Antibody edits against a RelE/ParE family toxin

The binder, an antibody Fv, covers two helices and a short N-terminal strand of a type II toxin-antitoxin system RelE/ParE family toxin from Aeromonas. This surface mixes leucines, valines and alanines with polar groups, including a glutamate on each helix and an arginine on the strand. All structures and outcomes here come from comparing computed models, and none is measured.

Target sequence: MTLPVRVTATALTCLQDIEAFNAVHCGPEQAAVLVETLLTEAVAAISTNALLYRQCPATADYGLDVHERIDQKGYRVLYSVQPDAAYILLVLHQRQSIEDALYRHLILRQ

Starting design: VH: QVQLVQSGAEVKKPGASVKVSCKAFGYTFTSDRMHWVRQAPGQGLEWVGWIDPDKGYTRYAQKFQGRVTMTRDTSISTAYMELSRLRSDDTAVYYCARIERSLGLSLGSWGQGTMVTVSS VL: DIQMTQSPSSVSASVGDRVTIACQASQYYGDYLNWYQQRPGKAPQLLIYKLDTLQSGVPSRFSGSGSGTDFTLTINSLQPEDFATYYCQQAGPSSTTFGGGTKLEIK

Structure prediction before any mutation:
Amino acid sequence: MTLPVRVTATALTCLQDIEAFNAVHCGPEQAAVLVETLLTEAVAAISTNALLYRQCPATADYGLDVHERIDQKGYRVLYSVQPDAAYILLVLHQRQSIEDALYRHLILRQ
Amino acid sequence: QVQLVQSGAEVKKPGASVKVSCKAFGYTFTSDRMHWVRQAPGQGLEWVGWIDPDKGYTRYAQKFQGRVTMTRDTSISTAYMELSRLRSDDTAVYYCARIERSLGLSLGSWGQGTMVTVSS
Amino acid sequence: DIQMTQSPSSVSASVGDRVTIACQASQYYGDYLNWYQQRPGKAPQLLIYKLDTLQSGVPSRFSGSGSGTDFTLTINSLQPEDFATYYCQQAGPSSTTFGGGTKLEIK
């Protein structure tokens, strides 16, 4: 059973930030491929088996039911599972603080 | 109010180049990518590429690689698209359009369009 | 690159009719699928974003839906001002692609 996947505006902003950072290191074309591949692979994996991936430890400390998928390059895709869809909430590199990202993207952004 | 104002119509011969400008008003020019989209007469919309006005990064559609250059001047909030080695099938209206992050990365604000006619 | 197939390329309809326009993407990016309306001689205008959310000022007779790579725009009870060309767009995080367009003409 596949579950629809919705990508929040915050998650897309995260992807654009990842693209900008990587463009410095590997150029704009490879950075674009990186973020497009990251998203398509995450959507495919989550839509196929949203409950396969474990609850994010950082958000569990705050009582939040948020799952994470970590890819081979260390990118974390944070999502929640709802009756209608899985919602991709944030996309972070392994060096980014989840707490700072939640504060910046979910609390400070209106 | 967000407004994108483009330069006027151009008539060019095959082999020439054209540079279209797009001046932005009503928002922080460096905060959002600027896209360029063209439309040949009677045809659909065709994405050309984007520029990140903050750092000058660009991405072009494969069809335009090697012929298009996008630049900007942040001091006057203006984006530019230059298309070289023009052919008759480059005749189109060229639009600039601002991406809007709050609207799902949609193109929420569009310029009025610049007609570029390529004829012998 | 993402490819978008939009159908039909044109449709004739009368005021009051219900019209459905379809788009299919070659890849699934989630629900970042947008719809634009373009009147003759004018720039396109955003109509629906994120699959099913109406842009401010858009009448409720417009709706969007979809799942996977299949998307639809529905116009209930057509009005004279709705005769225009409609485009879908898959917004990727970096690149973007438009459908071929659907011209909605008065019958």

Numbering is sequential along each chain, not by an antibody scheme. Binder residues are marked VH or VL, and unmarked residues belong to the target.

Step 1 makes VL Tyr29Phe in CDR-L1, and predicted binding is stronger than at the start. The tyrosine rests on Thr40, whereas the phenylalanine only grazes Val43. Backbone hydrogen bonds appear from VL Lys50 to Arg6 and from VL Ser94 to Glu36, while VL Ser95 loses a hydrogen bond to Glu36. The benefit may therefore lie in how the surrounding loops settle. The edit is carried forward.

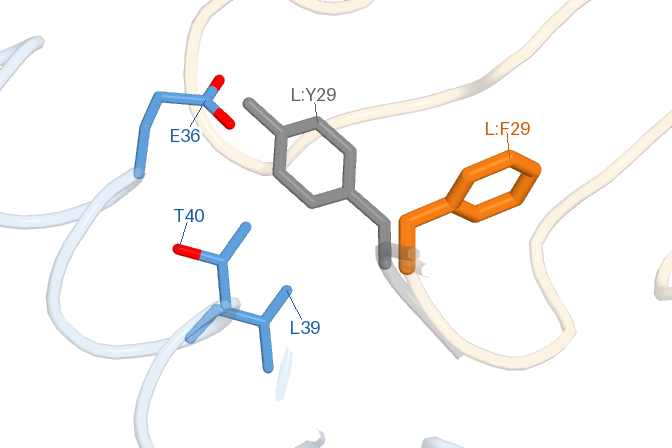
VL Tyr29Phe near Glu36, Leu39 and Thr40, with the old side chain gray, the new one orange and target residues blue. Throughout, dashed lines are the polar contacts of just the one model drawn; the text goes by what most predictions agree on, which may be fewer bonds.

Step 2, VL Leu51Val in CDR-L2, is expected to hurt badly. The leucine only brushes Arg6, and the valine has no lasting contact. VH Arg59 gains a salt bridge to Glu36, but VL Asp31, VL Lys50 and VL Ser94 lose hydrogen bonds to Val7, Arg6 and Glu36, respectively. The leucine, which stays, probably helps position its neighbours.

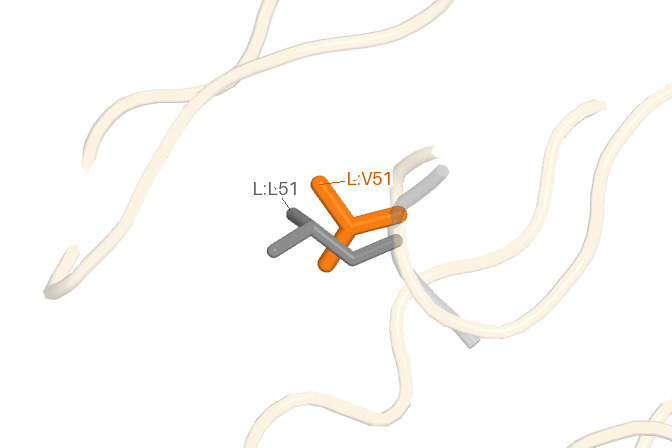
VL Leu51Val, with the old binder laid onto the new pose and no target residue near enough to draw.

Step 3 tests VL Tyr28Phe in CDR-L1, which is predicted to bind more weakly. The tyrosine lies against Val43 and hydrogen-bonds to the Val5 backbone. Phenylalanine, lacking the hydroxyl, rests on Ala44 instead. Losing that link to the strand plausibly explains the cost in this design. The edit is dropped.

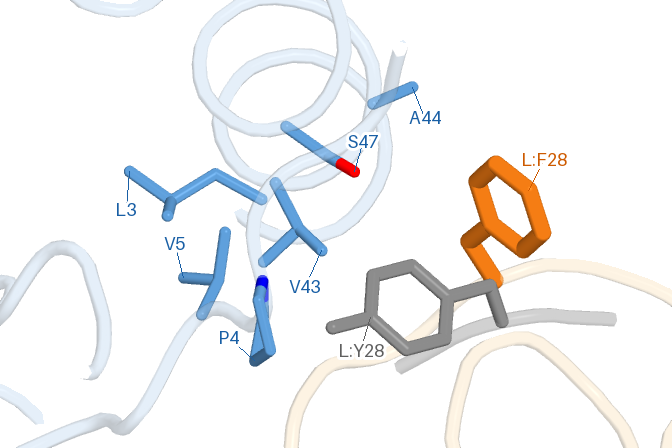
VL Tyr28Phe among Pro4, Val5, Val43, Ala44 and Ser47.

With VH Leu105Tyr in CDR-H3, step 4 leaves predicted binding about the same. Tyrosine keeps the leucine's contact with Leu12, reaches Gln16 and hydrogen-bonds to Thr13. Other contacts form too, but the hydrogen bonds from VL Tyr28 to Val5 and VL Lys50 to Arg6 disappear. Gains and losses seem to cancel, and the running best stands.

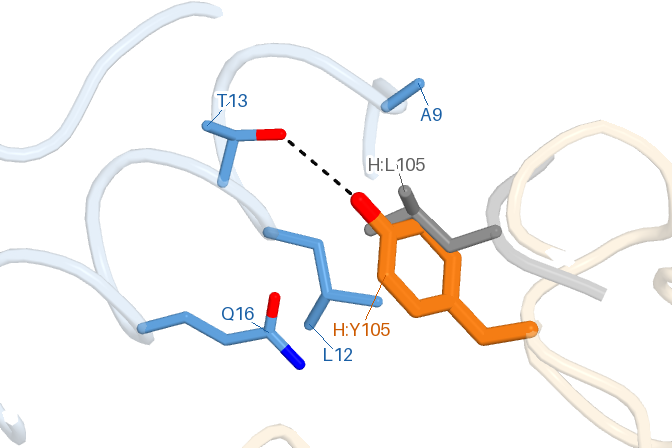
VH Leu105Tyr beside Ala9, Leu12, Thr13 and Gln16.

Step 5 introduces VL Gly30Asn in CDR-L1, and predicted binding is weaker. Glycine skims Val5 and Val43, while asparagine makes only faint contact with Leu39. VL Tyr28, VL Asp31 and VL Lys50 all lose hydrogen bonds to the strand, suggesting that the added side chain disturbs the loop's fit. Glycine is retained.

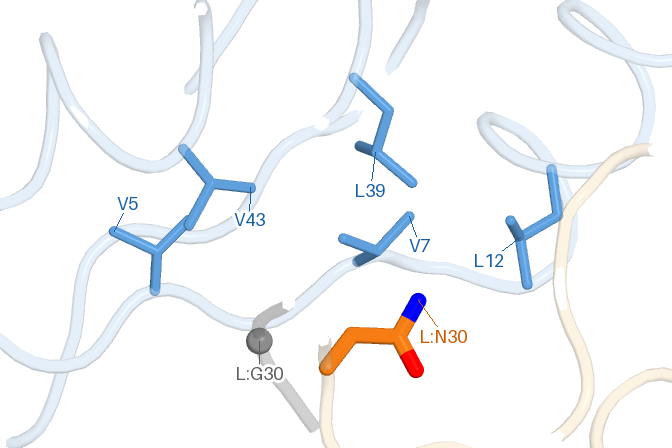
VL Gly30Asn with Val5, Val7, Leu12, Leu39 and Val43.

At step 6, VL Pro93Ser in CDR-L3 is predicted to bind far more weakly. Proline nestles between the helices against Leu15, Val35, Glu36 and Leu39. The serine variant cannot be placed reliably, so its contacts are unknown. A small polar residue likely sacrifices both hydrophobic contact and loop rigidity. Proline stays.

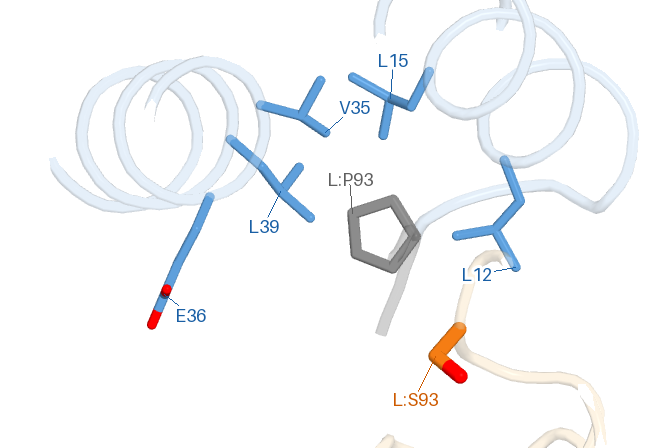
VL Pro93Ser with Leu12, Leu15, Val35, Glu36 and Leu39.

Step 7 is VL Asp52Thr in CDR-L2, which is expected to hurt greatly. Aspartate forms a salt bridge with Arg6, whereas neutral threonine holds no stable contact, and VL Lys50 also loses its hydrogen bond to that arginine. The missing charge pair apparently outweighs new contacts elsewhere with Gln16 and Leu39. The edit is discarded.

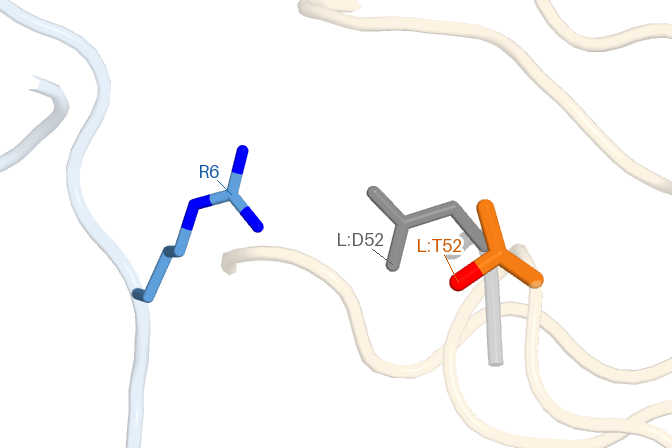
VL Asp52Thr next to Arg6.

Step 8 tries VL Ser94Phe in CDR-L3, and predicted binding is much weaker. Serine sits against Ala32 and Glu36, hydrogen-bonding to Glu19 and, through its backbone, to Glu36. The variant's pose is uncertain, but a phenyl ring cannot replace the hydroxyl's bond and may be too bulky here. Serine remains.

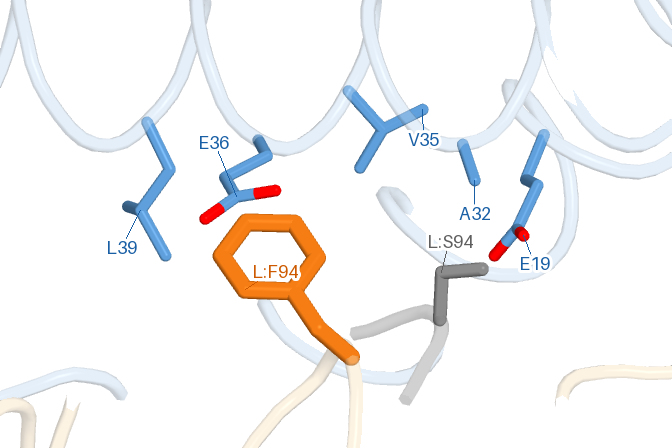
VL Ser94Phe with Glu19, Ala32, Val35, Glu36 and Leu39.

In step 9, VH Ser102His in CDR-H3 makes little difference to predicted binding. Neither side chain engages the target consistently, which probably explains the tolerance, though VL Tyr28 picks up packing against Val5. The running best is unchanged.

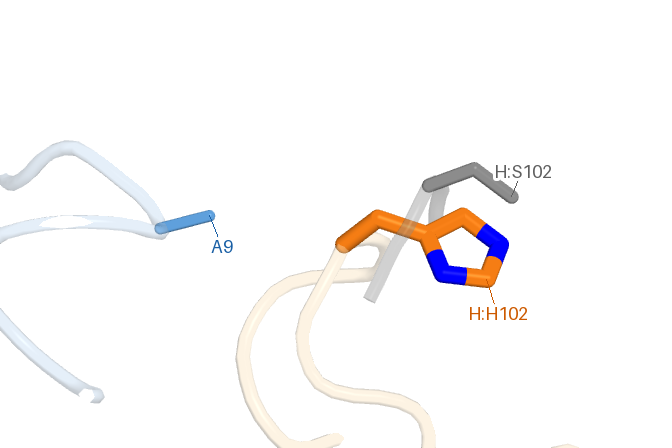
VH Ser102His near Ala9.

Step 10, VL Lys50Thr in CDR-L2, is expected to hurt. Lysine puts a positive charge close to Arg6 but also bonds to it through the backbone. Threonine scarcely reaches Arg6, and the salt bridge from VL Asp31 to that arginine is lost. Relieving the repulsion seems worth less than these interactions, and lysine is kept.

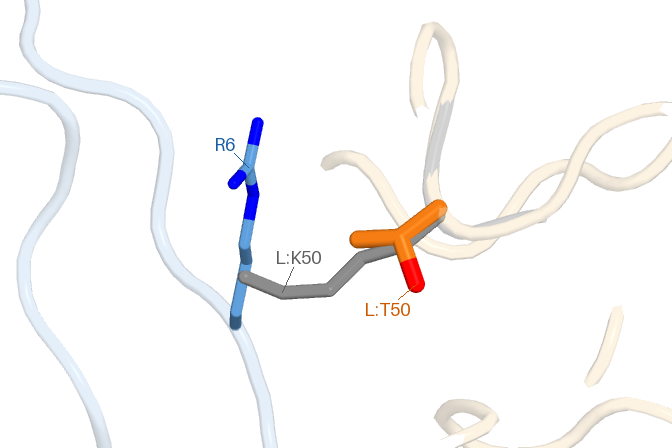
VL Lys50Thr beside Arg6, with the old binder laid onto the new pose.

Step 11 makes VH Arg101Gln in CDR-H3, and the design is predicted to bind more tightly. In the running best, arginine only grazes Ala9 and Thr13. Glutamine hydrogen-bonds to Gln16, so the shorter, neutral amide appears to suit this spot. Elsewhere, VL Ser95 regains its bond to Glu36, VL Ser67 meets Pro4, and VL Tyr28 trades its Val5 bond for contact with Ala44. VH Arg33 and VH Trp50 lose packing against Gln16 and Glu19, respectively. This becomes the running best.

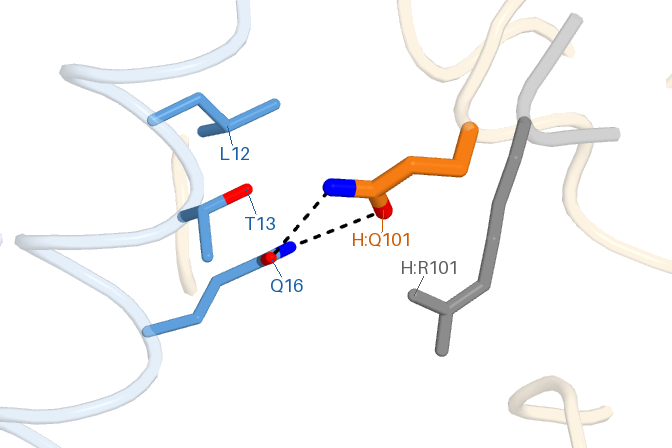
VH Arg101Gln near Leu12, Thr13 and Gln16, with the old binder laid onto the new pose.

Step 12 brings VL Tyr28Val, and predicted binding is essentially unchanged. Both side chains lie against Val43 and Ala44. Unlike in step 3, the tyrosine has no bond to Val5 to lose, which may be why a nonpolar replacement now serves as well. The edit is not carried forward.

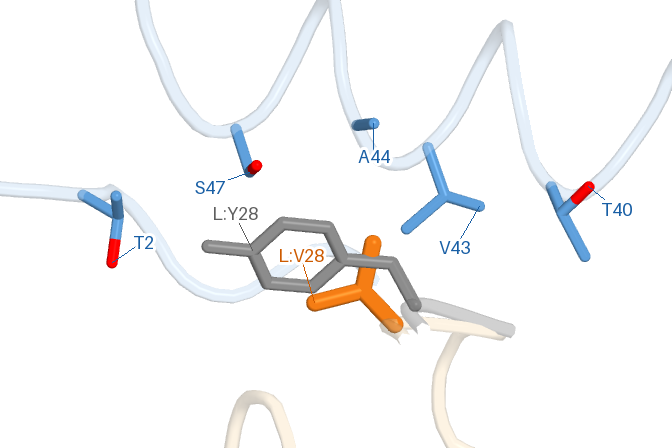
VL Tyr28Val with Thr2, Thr40, Val43, Ala44 and Ser47.

At step 13, VL Ser95Arg in CDR-L3 is expected to help. Serine's hydrogen bonds to Glu36 give way to a salt bridge, and the longer side chain lies against Ala32. VH Arg59 shifts from Ala32 to Pro28 and replaces VH Arg33 as the salt-bridge partner of Glu19, while the VL Asp1 backbone bonds to Glu36. Better charge matching with this acidic patch is the likely reason. The edit joins the running best.

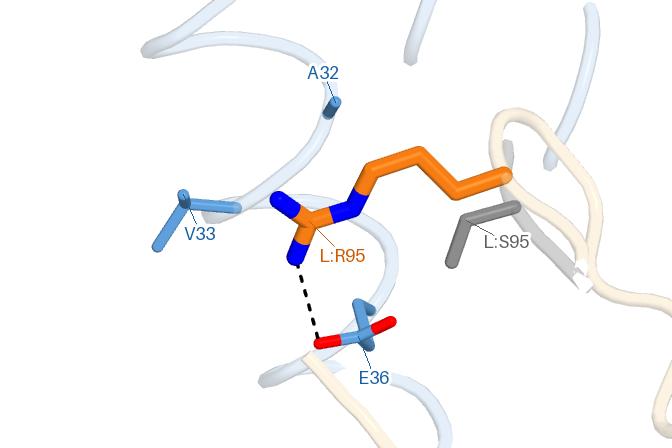
VL Ser95Arg beside Ala32, Val33 and Glu36.

With VL Tyr32Val in CDR-L1, step 14 gives far weaker predicted binding. The tyrosine spans Val7 on the strand and Leu12 on the first helix, but valine reaches only Val7. VL Asp1 and VL Ile2 also lose contact with Glu36, although VH Arg33 and VL Tyr28 recover earlier contacts. The ring probably fills space that valine cannot, and it stays.

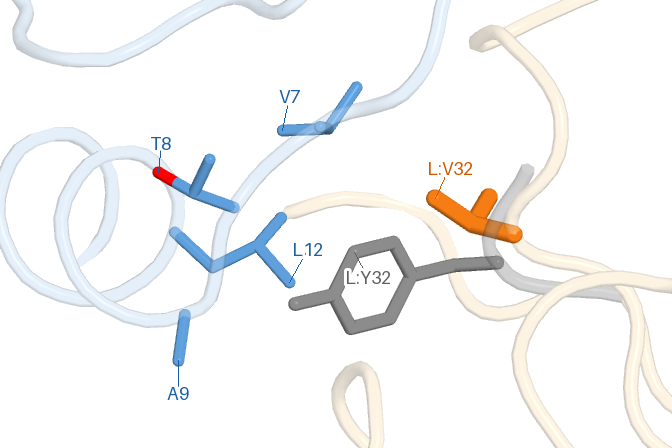
VL Tyr32Val with Val7, Thr8, Ala9 and Leu12.

Step 15 tests VH Arg33Phe in CDR-H1, which is predicted to bind much more weakly. The arginine by now only brushes Gln16, and the variant has no dependable pose, so the contacts do not explain the loss. The edit is dropped.

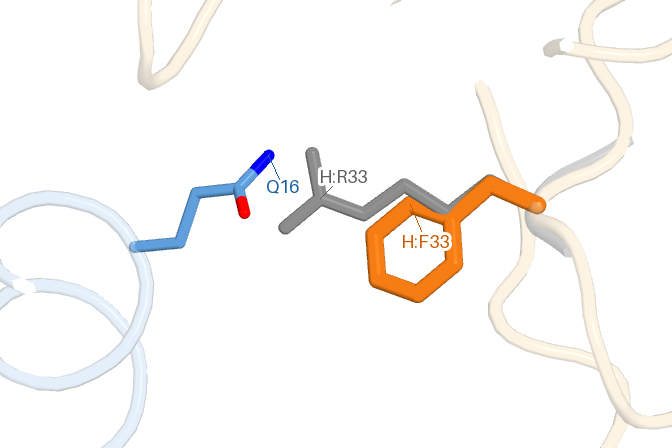
VH Arg33Phe near Gln16, with the variant laid onto the earlier design's pose.

The best design overall is VL Tyr29Phe + VH Arg101Gln + VL Ser95Arg. It is predicted to bind far more tightly than the start, and its interface is modelled with confidence.

Final design: VH: QVQLVQSGAEVKKPGASVKVSCKAFGYTFTSDRMHWVRQAPGQGLEWVGWIDPDKGYTRYAQKFQGRVTMTRDTSISTAYMELSRLRSDDTAVYYCARIEQSLGLSLGSWGQGTMVTVSS VL: DIQMTQSPSSVSASVGDRVTIACQASQYFGDYLNWYQQRPGKAPQLLIYKLDTLQSGVPSRFSGSGSGTDFTLTINSLQPEDFATYYCQQAGPSRTTFGGGTKLEIK

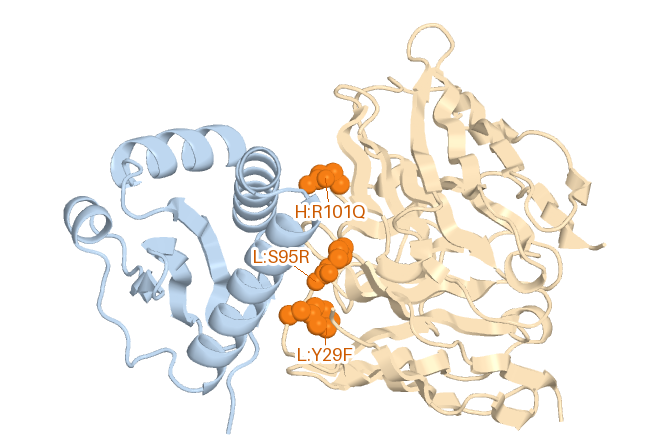
The final complex, with the target pale blue, the binder pale orange and side chains that differ from the start as orange spheres.

Against this target, the predictions favor a hydrophobic centre flanked by matched charges, supplied mostly by VL. VL Pro93 fits between the helices, and the large ring of VL Tyr32 covers Val7 and Leu12. At the strand, acidic VL Asp31 and VL Asp52 pair with Arg6. On the acidic side, VL Arg95 meets Glu36, while VH Arg59 and the small hydroxyl-bearing VL Ser94 meet Glu19. A neutral amide at VH 101 suits Gln16, and phenylalanine is preferred to tyrosine at VL 29.

The predictions disfavor shrinking the central residues, adding bulk at VL 94 or VL 30, and removing the charge at VL 52. They also favor keeping VL Lys50, VL Leu51 and VH Arg33, however dispensable their side chains look. VH 102 tolerates histidine, VH 105 tyrosine, and VL 28 valine once its bond to Val5 is gone, but none of these improves predicted binding.